User: The target is a sterol-binding protein from Bacillota.

Target sequence: MPDLNRIFAELHQKLEAAPDRWKETEISCQFDLSGEGGGTYHLVLAGGRADVGPGAPDAPKVTLSMAADAFERMLGGQLNPTAAFMSGQLKIQGDMGMAMKLQGLLQ

Starting binder: MNLFNDDNSILYKVLRIISFALVIKMVYQIAKEGGKKYSFETLKKLAEKLSFSLFPFTEEEKKEVKKDIDKFLKFLLN

A model of the two together, with the target as the first chain:
């Protein structure tokens, strides 16, 4: 059974240890991790601050949905995200505004 | 430095997952809406630009990201 609280706490601690590298980064991600030991978690980088922990963010730009054990296997290098997406183990919901910005880069 | 090149670093692994998920979602949407307008090479360049603009990967990390992108595009377009 994965220990998600410890995983996300460690992530938060590592982000706080290197603030100069993240202060210009804007990310708002929700993790919907199902099954035993699962839960909803967030990672938000905004305004030079990192907010990581249990619960959903106010307005996620991307939502990743998968089983909690699949998430742990991805972190351990035992499940490739491409393979997970192709097999339906990883579901992705994203903000369409980002797609419009990317289309501009094709010019 | 050791934040991104710390072998098996949880931070790198999570950010790689997030970055790749965003790339998958956006490129998939562009390819579906554009039909056959965009070539493999065009989509590859877009995916790389997106990935590397979203997060300052090291050169070593970029090699792995490029492999992920190539694999995904081969799946999507074949």
């Amino acid at each position: 059974m994965p220990d998600l609280n410890r995983i996300f706490a460690e992530l938060h601690q590592k982000l706080e240890a290197a603030p100069d590298r993240w202060k210009e980064t804007e990310i708002s991600c929700q993790f919907d991790l199902s099954g035993e030991g699962g839960g909803t978690y967030h990672l938000v980088l905004a305004g030079g601050r990192a907010d990581v922990g249990p619960g959903a963010p106010d307005a996620p730009k991307v939502t990743l949905s998968m089983a909690a054990d699949a998430f742990e296997r991805m972190l351990g290098g035992q499940l490739n995200p491409t393979a997970a997406f192709m097999s339906g183990q990883l579901k992705i919901q994203g903000d369409m505004g980002m797609a419009m910005k990317l289309q501009g880069l094709l010019q | 430095m050791n934040l991104f090149n710390d072998d098996n670093s949880i931070l790198y692994k999570v950010l790689r997952i997030i970055s790749f998920a965003l790339v998958i979602k956006m490129v998939y949407q562009i390819a579906k809406e554009g039909g056959k307008k965009y070539s493999f090479e065009t989509l590859k360049k877009l995916a790389e630009k997106l990935s590397f603009s979203l997060f300052p990967f090291t050169e070593e990390e970029k090699k792995e990201v490029k492999k992920d992108i190539d694999k995904f595009l081969k799946f999507l377009l074949n």

Expert: All structures and outcomes here are computed predictions, not laboratory measurements.

User: What happens in a first trial with Leu15Ile/Leu22Ala/Lys71Gln?

Expert: It underperforms the start in silico by a wide margin. In the starting binder, helix 1 residues Leu15 and Leu22 graze target Ile27 and rest against target Val62, respectively, while Lys71 in helix 3 meets target Thr82. The mutant has no reliable predicted pose. Shrinking Leu22 may leave a hydrophobic gap, but the mutations cannot be judged separately.

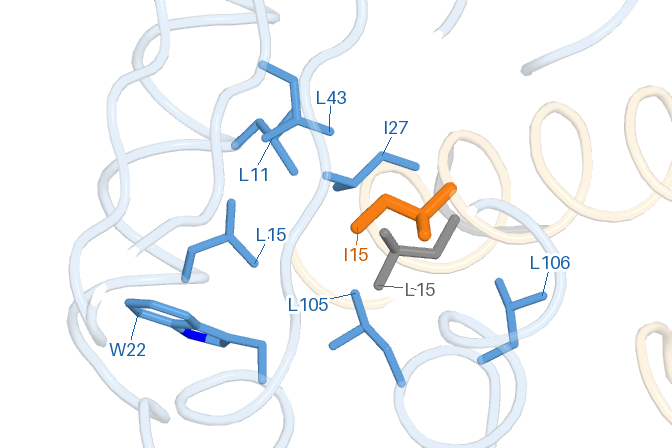
Leu15Ile near target Leu15, Trp22 and Ile27, with the old side chain gray, the new one orange and target residues blue. Only one of the repeated predictions is pictured each time, with dashes for its possible hydrogen bonds; only those that persist from model to model count as bonds in the text.

User: How about Lys13Arg/Ile30Leu, both in helix 1?

Expert: It performs about the same in silico, so the start is kept. Arginine, long and positive like lysine, preserves both the packing against target Leu75 and the hydrogen bond to its backbone. Leu30 loses the contact Ile30 makes with target Gln103, which appears dispensable.

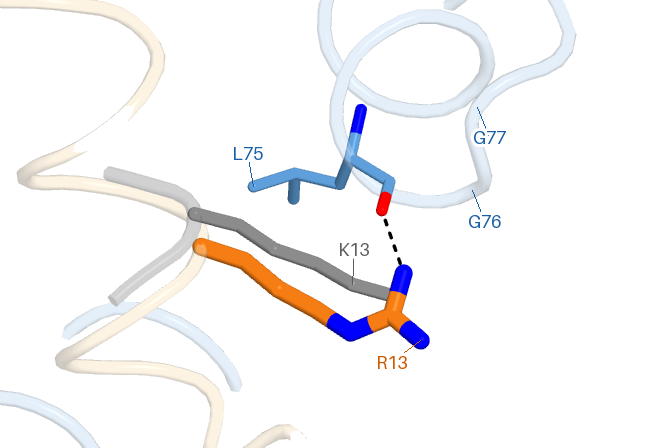
Lys13Arg beside target Leu75, Gly76 and Gly77.

User: And Leu3Phe/Leu50Val?

Expert: This ties with the start in silico and is not adopted. In the binder's opening loop, Phe3 reaches target Ala18, where leucine has no stable contact. In helix 2, the smaller Val50 still meets target Leu102. The added contact brings no net benefit.

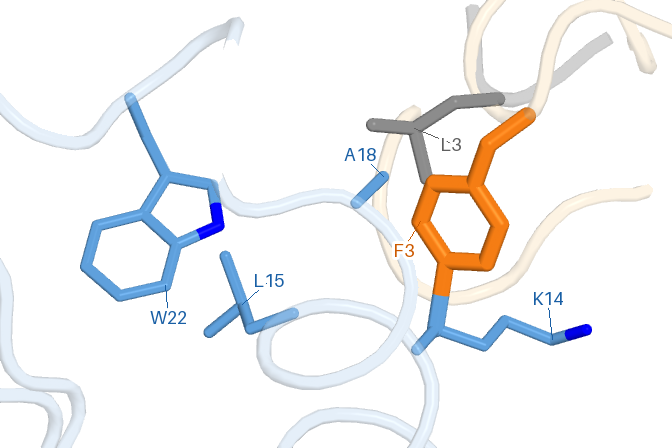
Leu3Phe near target Lys14, Leu15, Ala18 and Trp22.

User: What does Leu3Ala/Lys25Leu/Ile30Asn do?

Expert: The design again holds level in silico, and the start stays. In helix 1, Lys25 lies against target Ile92 and Gly94; leucine adds Val62 and Gln93 on the target's strands. Asn30 lets go of target Gln103, and Ala3, like Leu3, has no lasting contact. The pose also shifts, so gains and losses may cancel.

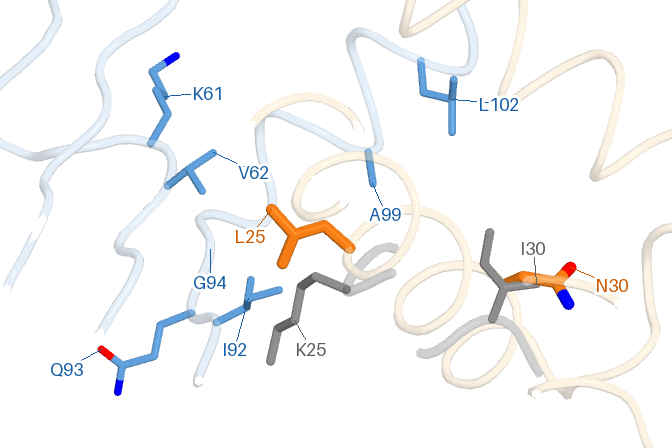
Lys25Leu and Ile30Asn with target Val62, Ile92, Gly94 and Leu102.

User: What about Ile10Tyr/Ile18Leu in helix 1?

Expert: There is no real change in silico, so neither is kept. The bulkier Tyr10 retains target Ile7 and Glu10 but trades Lys14 and Leu75 for Pro2. Leu18 retains target Cys29 and Phe31 and adds Leu64 and Leu102. As the pose shifts, binder Leu22 gains target Ile92 and binder Ile24 loses it.

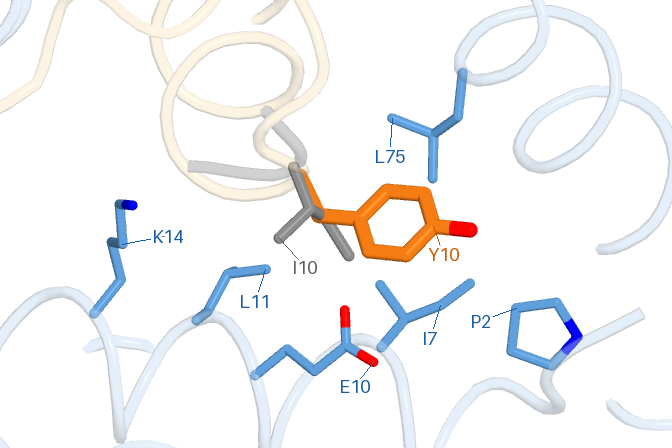
Ile10Tyr among target Pro2, Ile7, Glu10, Lys14 and Leu75.

User: How does Met26Lys/Lys71Glu fare?

Expert: It outperforms the start in silico and becomes the best design so far. In helix 1, position 26 moves from target Met98 to Leu102, against which lysine can lay its hydrocarbon stem. Glu71 gives up target Thr82 and only brushes Asn80. Binder Lys25 gains a hydrogen bond to the backbone of target Ile92, while binder Ile24 loses that residue. The new bond or the charge changes may help, but neither mutation is isolated.

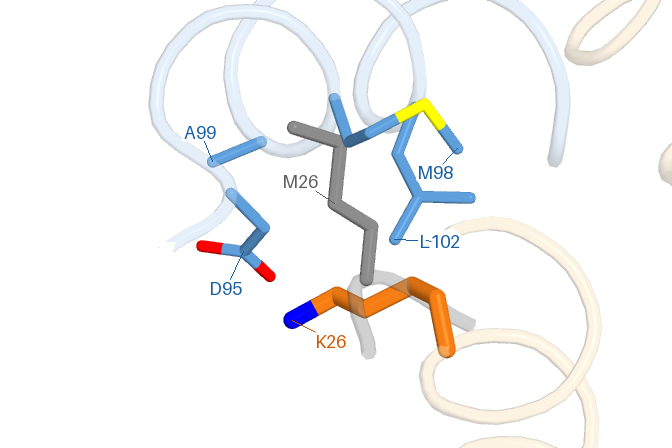
Met26Lys near target Asp95, Met98, Ala99 and Leu102.

User: On that design, what comes of Leu11Met/Lys13Gln?

Expert: The pair outperforms it in silico, giving a new best design so far. Binder Met11 keeps target Lys14 and Leu15 and exchanges Leu11 and Trp22 for Ala18 and Arg21. Its flexible, unbranched chain plausibly suits this stretch of the target. The uncharged Gln13 still lies against target Leu75. Binder Ile24 regains target Ile92, and binder Lys25 loses its hydrogen bond, so that bond seems inessential.

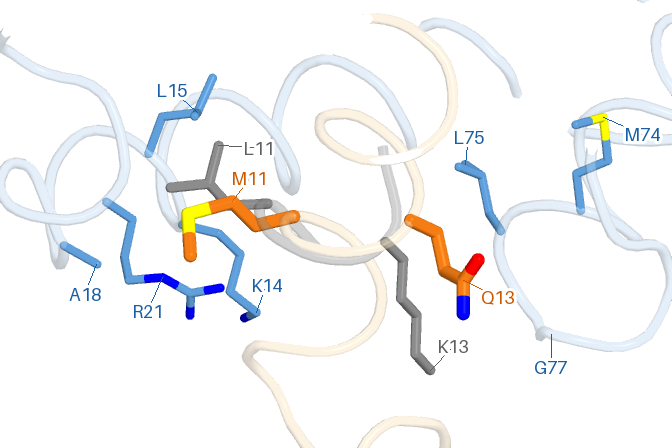
Leu11Met and Lys13Gln with target Lys14, Leu15, Ala18, Arg21 and Leu75.

User: What is the result of Leu46Ile/Phe55Met?

Expert: In silico it heavily underperforms the best design so far and is dropped. Leu46 in helix 2 covers target Leu102 and Leu106, and the differently branched isoleucine holds neither. In the following binder loop, Phe55 contacts target Trp22, Thr25 and Leu45, whereas methionine finds only Ile27. Binder Met11 also loses target Ala18. The lost packing probably outweighs a new hydrogen bond from the backbone of binder Pro56 to target Arg21.

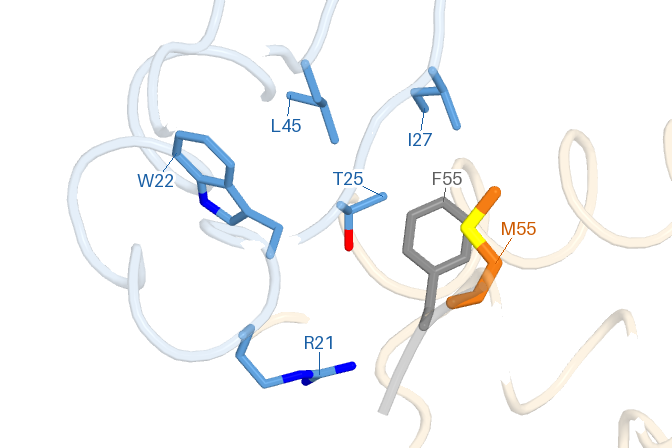
Phe55Met near target Trp22, Thr25, Ile27 and Leu45.

User: And Ile17Glu/Gln29Leu in helix 1?

Expert: This underperforms severely in silico and is discarded. Ile17 sits against target Met74, and Gln29 just skims target Met96; after the mutations, no dependable pose emerges. Burying a carboxylate on a hydrophobic surface is costly, making Glu17 the likelier cause, though it is not tested alone.

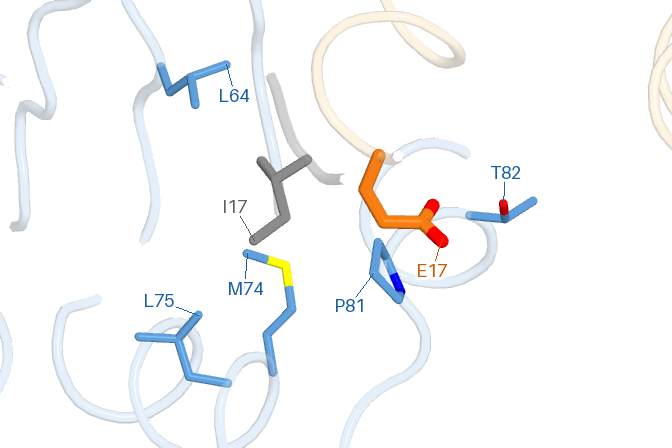
Ile17Glu among target Leu64, Met74, Leu75 and Pro81.

User: What about Met11Leu/Gln13Arg/Lys25Leu?

Expert: It strongly underperforms the best design so far in silico, and nothing carries over. Binder Leu11 returns to target Leu11, giving up Ala18 and Arg21. Arg13 adds target Gly76 and a hydrogen bond to the backbone of target Leu75, and Leu25 adds target Val62. Those additions do not rescue it, perhaps because the previous gain at positions 11 and 13 is undone.

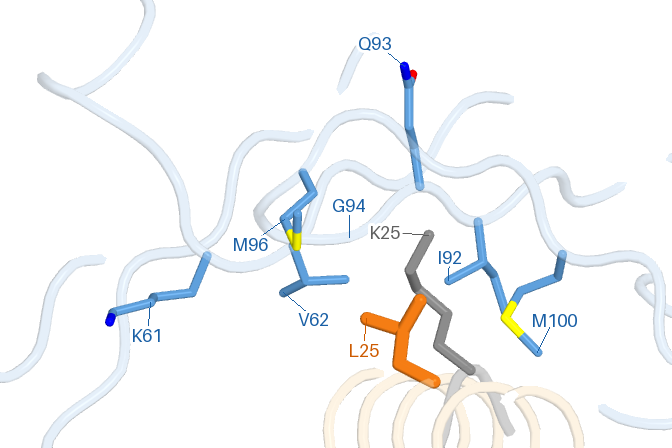
Lys25Leu beside target Val62, Ile92, Gln93 and Gly94.

User: How does Tyr12Asp/Lys26Phe/Phe75His do?

Expert: It underperforms by a large margin in silico and is set aside. Asp12 in helix 1 forms a salt bridge with target Arg21, which tyrosine hardly touches. Phe26 still meets target Ala99 and Leu102 but cannot make the hydrogen bond Lys26 now has with the Ala99 backbone. His75 in helix 3 keeps target Met86, with a more polar ring. Elsewhere, binder Arg16 and Phe20 lose target Pro81 and Phe85, respectively. These losses may outweigh the salt bridge and the packing gained by binder Ala21 and Ile30.

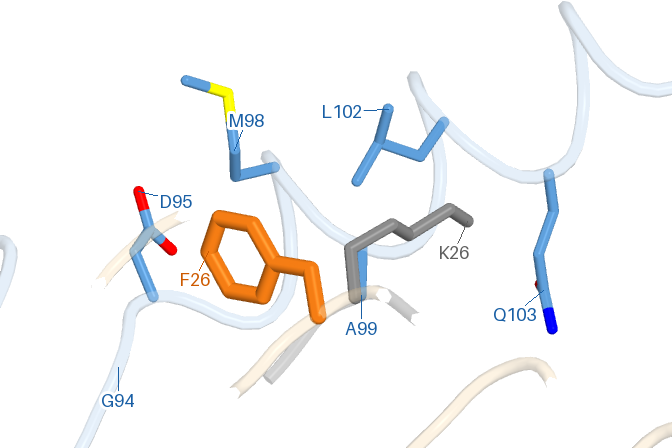
Lys26Phe near target Met98, Ala99, Leu102 and Gln103.

User: What happens with Met11Val/Gln13Val?

Expert: The design underperforms sharply in silico, so Met11 and Gln13 stay. Val11 swaps target Ala18 and Arg21 for Leu11 and Trp22, while Val13 keeps target Leu75. Target Trp22 gains binder Leu15 and Pro56 but loses Phe55. Valine's short reach and low helix propensity could both matter.

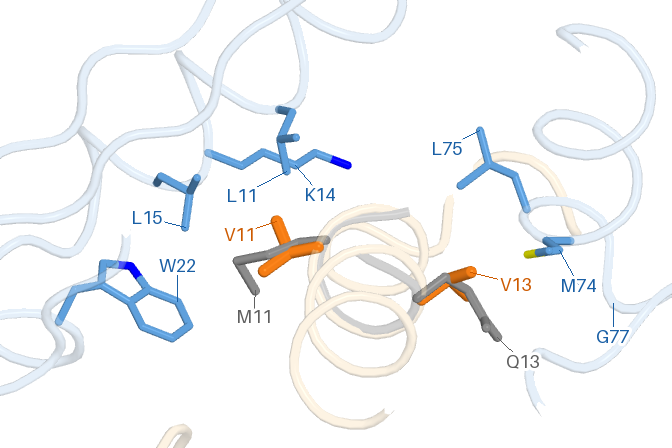
Met11Val and Gln13Val with target Leu11, Leu15, Trp22 and Leu75.

User: And Leu54Ser/Glu61Asn?

Expert: It underperforms in silico and is not retained. At the end of helix 2, Ser54 preserves the backbone hydrogen bond to target Thr25 but loses leucine's packing on target Met98. In helix 3, the neutral Asn61 forfeits the salt bridge to target Arg21. Binder Met11 and Phe55 lose target Ala18 and Trp22, respectively. New contacts, including a salt bridge from binder Asp7 to target Lys14, apparently do not compensate.

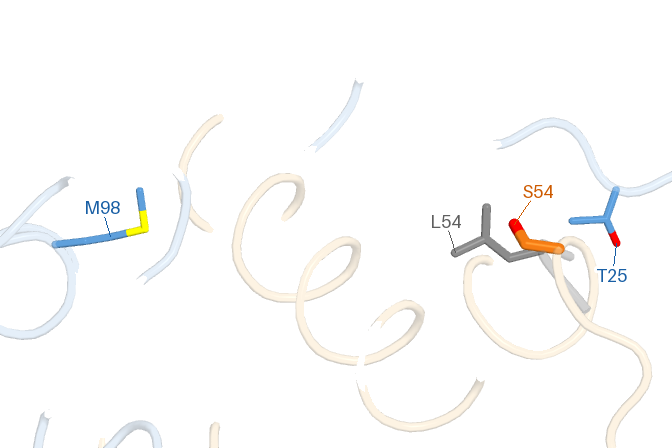
Leu54Ser beside target Thr25 and Met98.

User: What does Arg16Leu/Leu54Gln give?

Expert: It greatly underperforms in silico, leaving the best design so far unchanged. In helix 1, Leu16 loses arginine's contact with target Pro81. Gln54 only grazes target Thr25, with neither the hydrogen bond nor the Met98 packing. The pose shifts, and binder Met11, Phe20 and Leu22 lose target Ala18, Phe85 and Ile27, respectively. Both polar replacements at 54 lose Met98, suggesting a hydrophobic side chain belongs there.

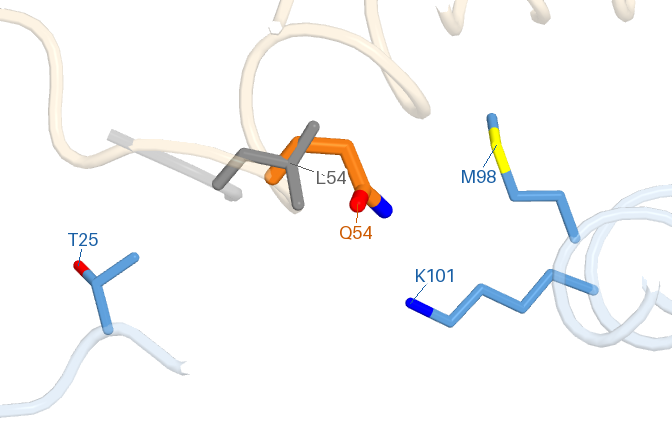
Leu54Gln near target Thr25, Met98 and Lys101.

User: How about Gln13Leu/Leu46Met?

Expert: In silico this markedly underperforms, and it is dropped. Leu13 keeps target Leu75, but Met46, like Ile46, holds neither target Leu102 nor Leu106, hinting that leucine's shape matters. Binder Met11, Arg16 and Ile18 also lose target Ala18, Pro81 and Leu43, respectively, although binder Glu71 gains a hydrogen bond to target Asn80.

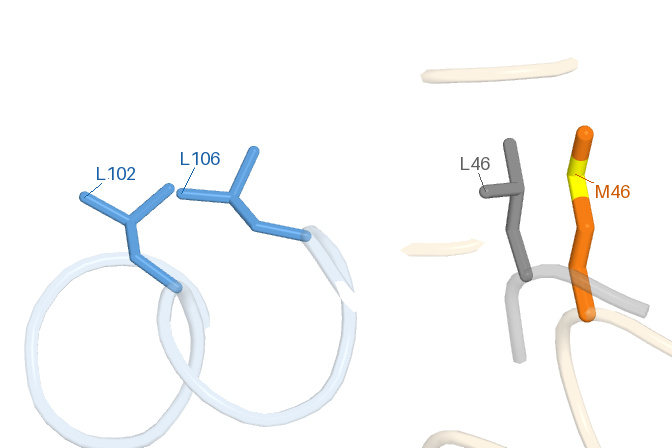
Leu46Met beside target Leu102 and Leu106.

User: And Ile17Leu/Lys25Leu/Leu50Phe?

Expert: It outperforms the best design so far in silico, and all three mutations are kept. Leu17 extends from target Met74 to Leu64 and Leu90. Leu25 retains target Ile92 and Gly94 and trades Gln93 for the hydrophobic Val62. Phe50 loses leucine's contact with target Met98 and makes no stable replacement. Lys25Leu also appears in a level trial and a losing one, so fuller packing by Leu17 is a plausible explanation, though unproven.

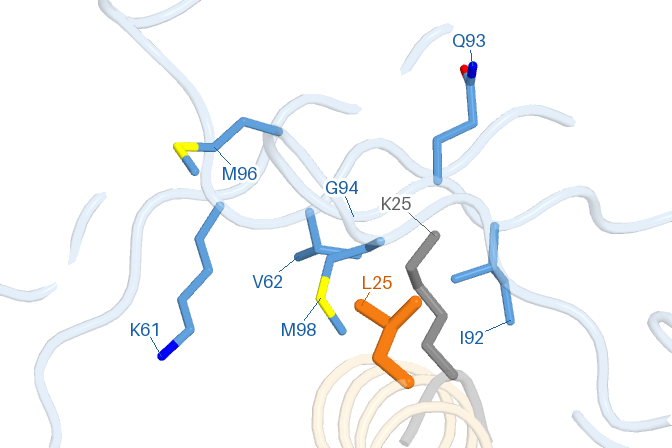
Lys25Leu against target Val62, Ile92 and Gly94.

User: Which design is best overall?

Expert: That last one, with Leu11Met/Lys13Gln/Ile17Leu/Lys25Leu/Met26Lys/Leu50Phe/Lys71Glu. It far outperforms the start in silico, and its interface is predicted with confidence.

Final binder: MNLFNDDNSIMYQVLRLISFALVILKVYQIAKEGGKKYSFETLKKLAEKFSFSLFPFTEEEKKEVKKDIDEFLKFLLN

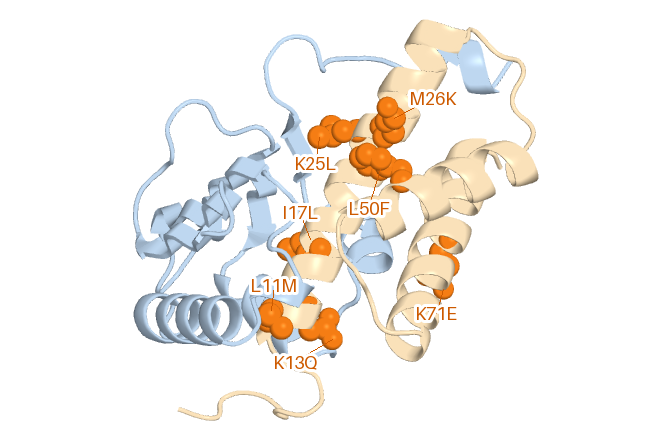
The final complex, with the target pale blue, the binder pale orange and side chains that differ from the start as orange spheres.

User: What does this target want from a binder?

Expert: The predictions favor a hydrophobic face on helix 1. Binder Leu17 covers target Leu64, Met74 and Leu90, and Ile18 meets target Cys29 and Leu43. Binder Phe20, Ala21, Ile24 and Leu25 gather around target Ile92. Flexible methionine at 11, reaching target Ala18 and Arg21, is favored together with glutamine at 13, against target Leu75.

Around this core, they favor keeping binder Arg16 on target Pro81, Leu54 and Phe55 near target Thr25 and Trp22, and acidic Glu61 paired with target Arg21. The aromatic Phe72 and Phe75 in helix 3 cover target Phe85 and Met86. Lys26 with Glu71 is favored, as is Leu46, although neither 26 nor 46 retains a clear target contact in the final model.

The predictions argue against a charge at 17, alanine at 22, valine at 11 and 13, polar residues at 54, and replacing Leu46 or Phe55. Each warning comes from combined mutations, so individual blame is uncertain. An extra hydrogen bond or salt bridge does not rescue the designs that lose hydrophobic packing.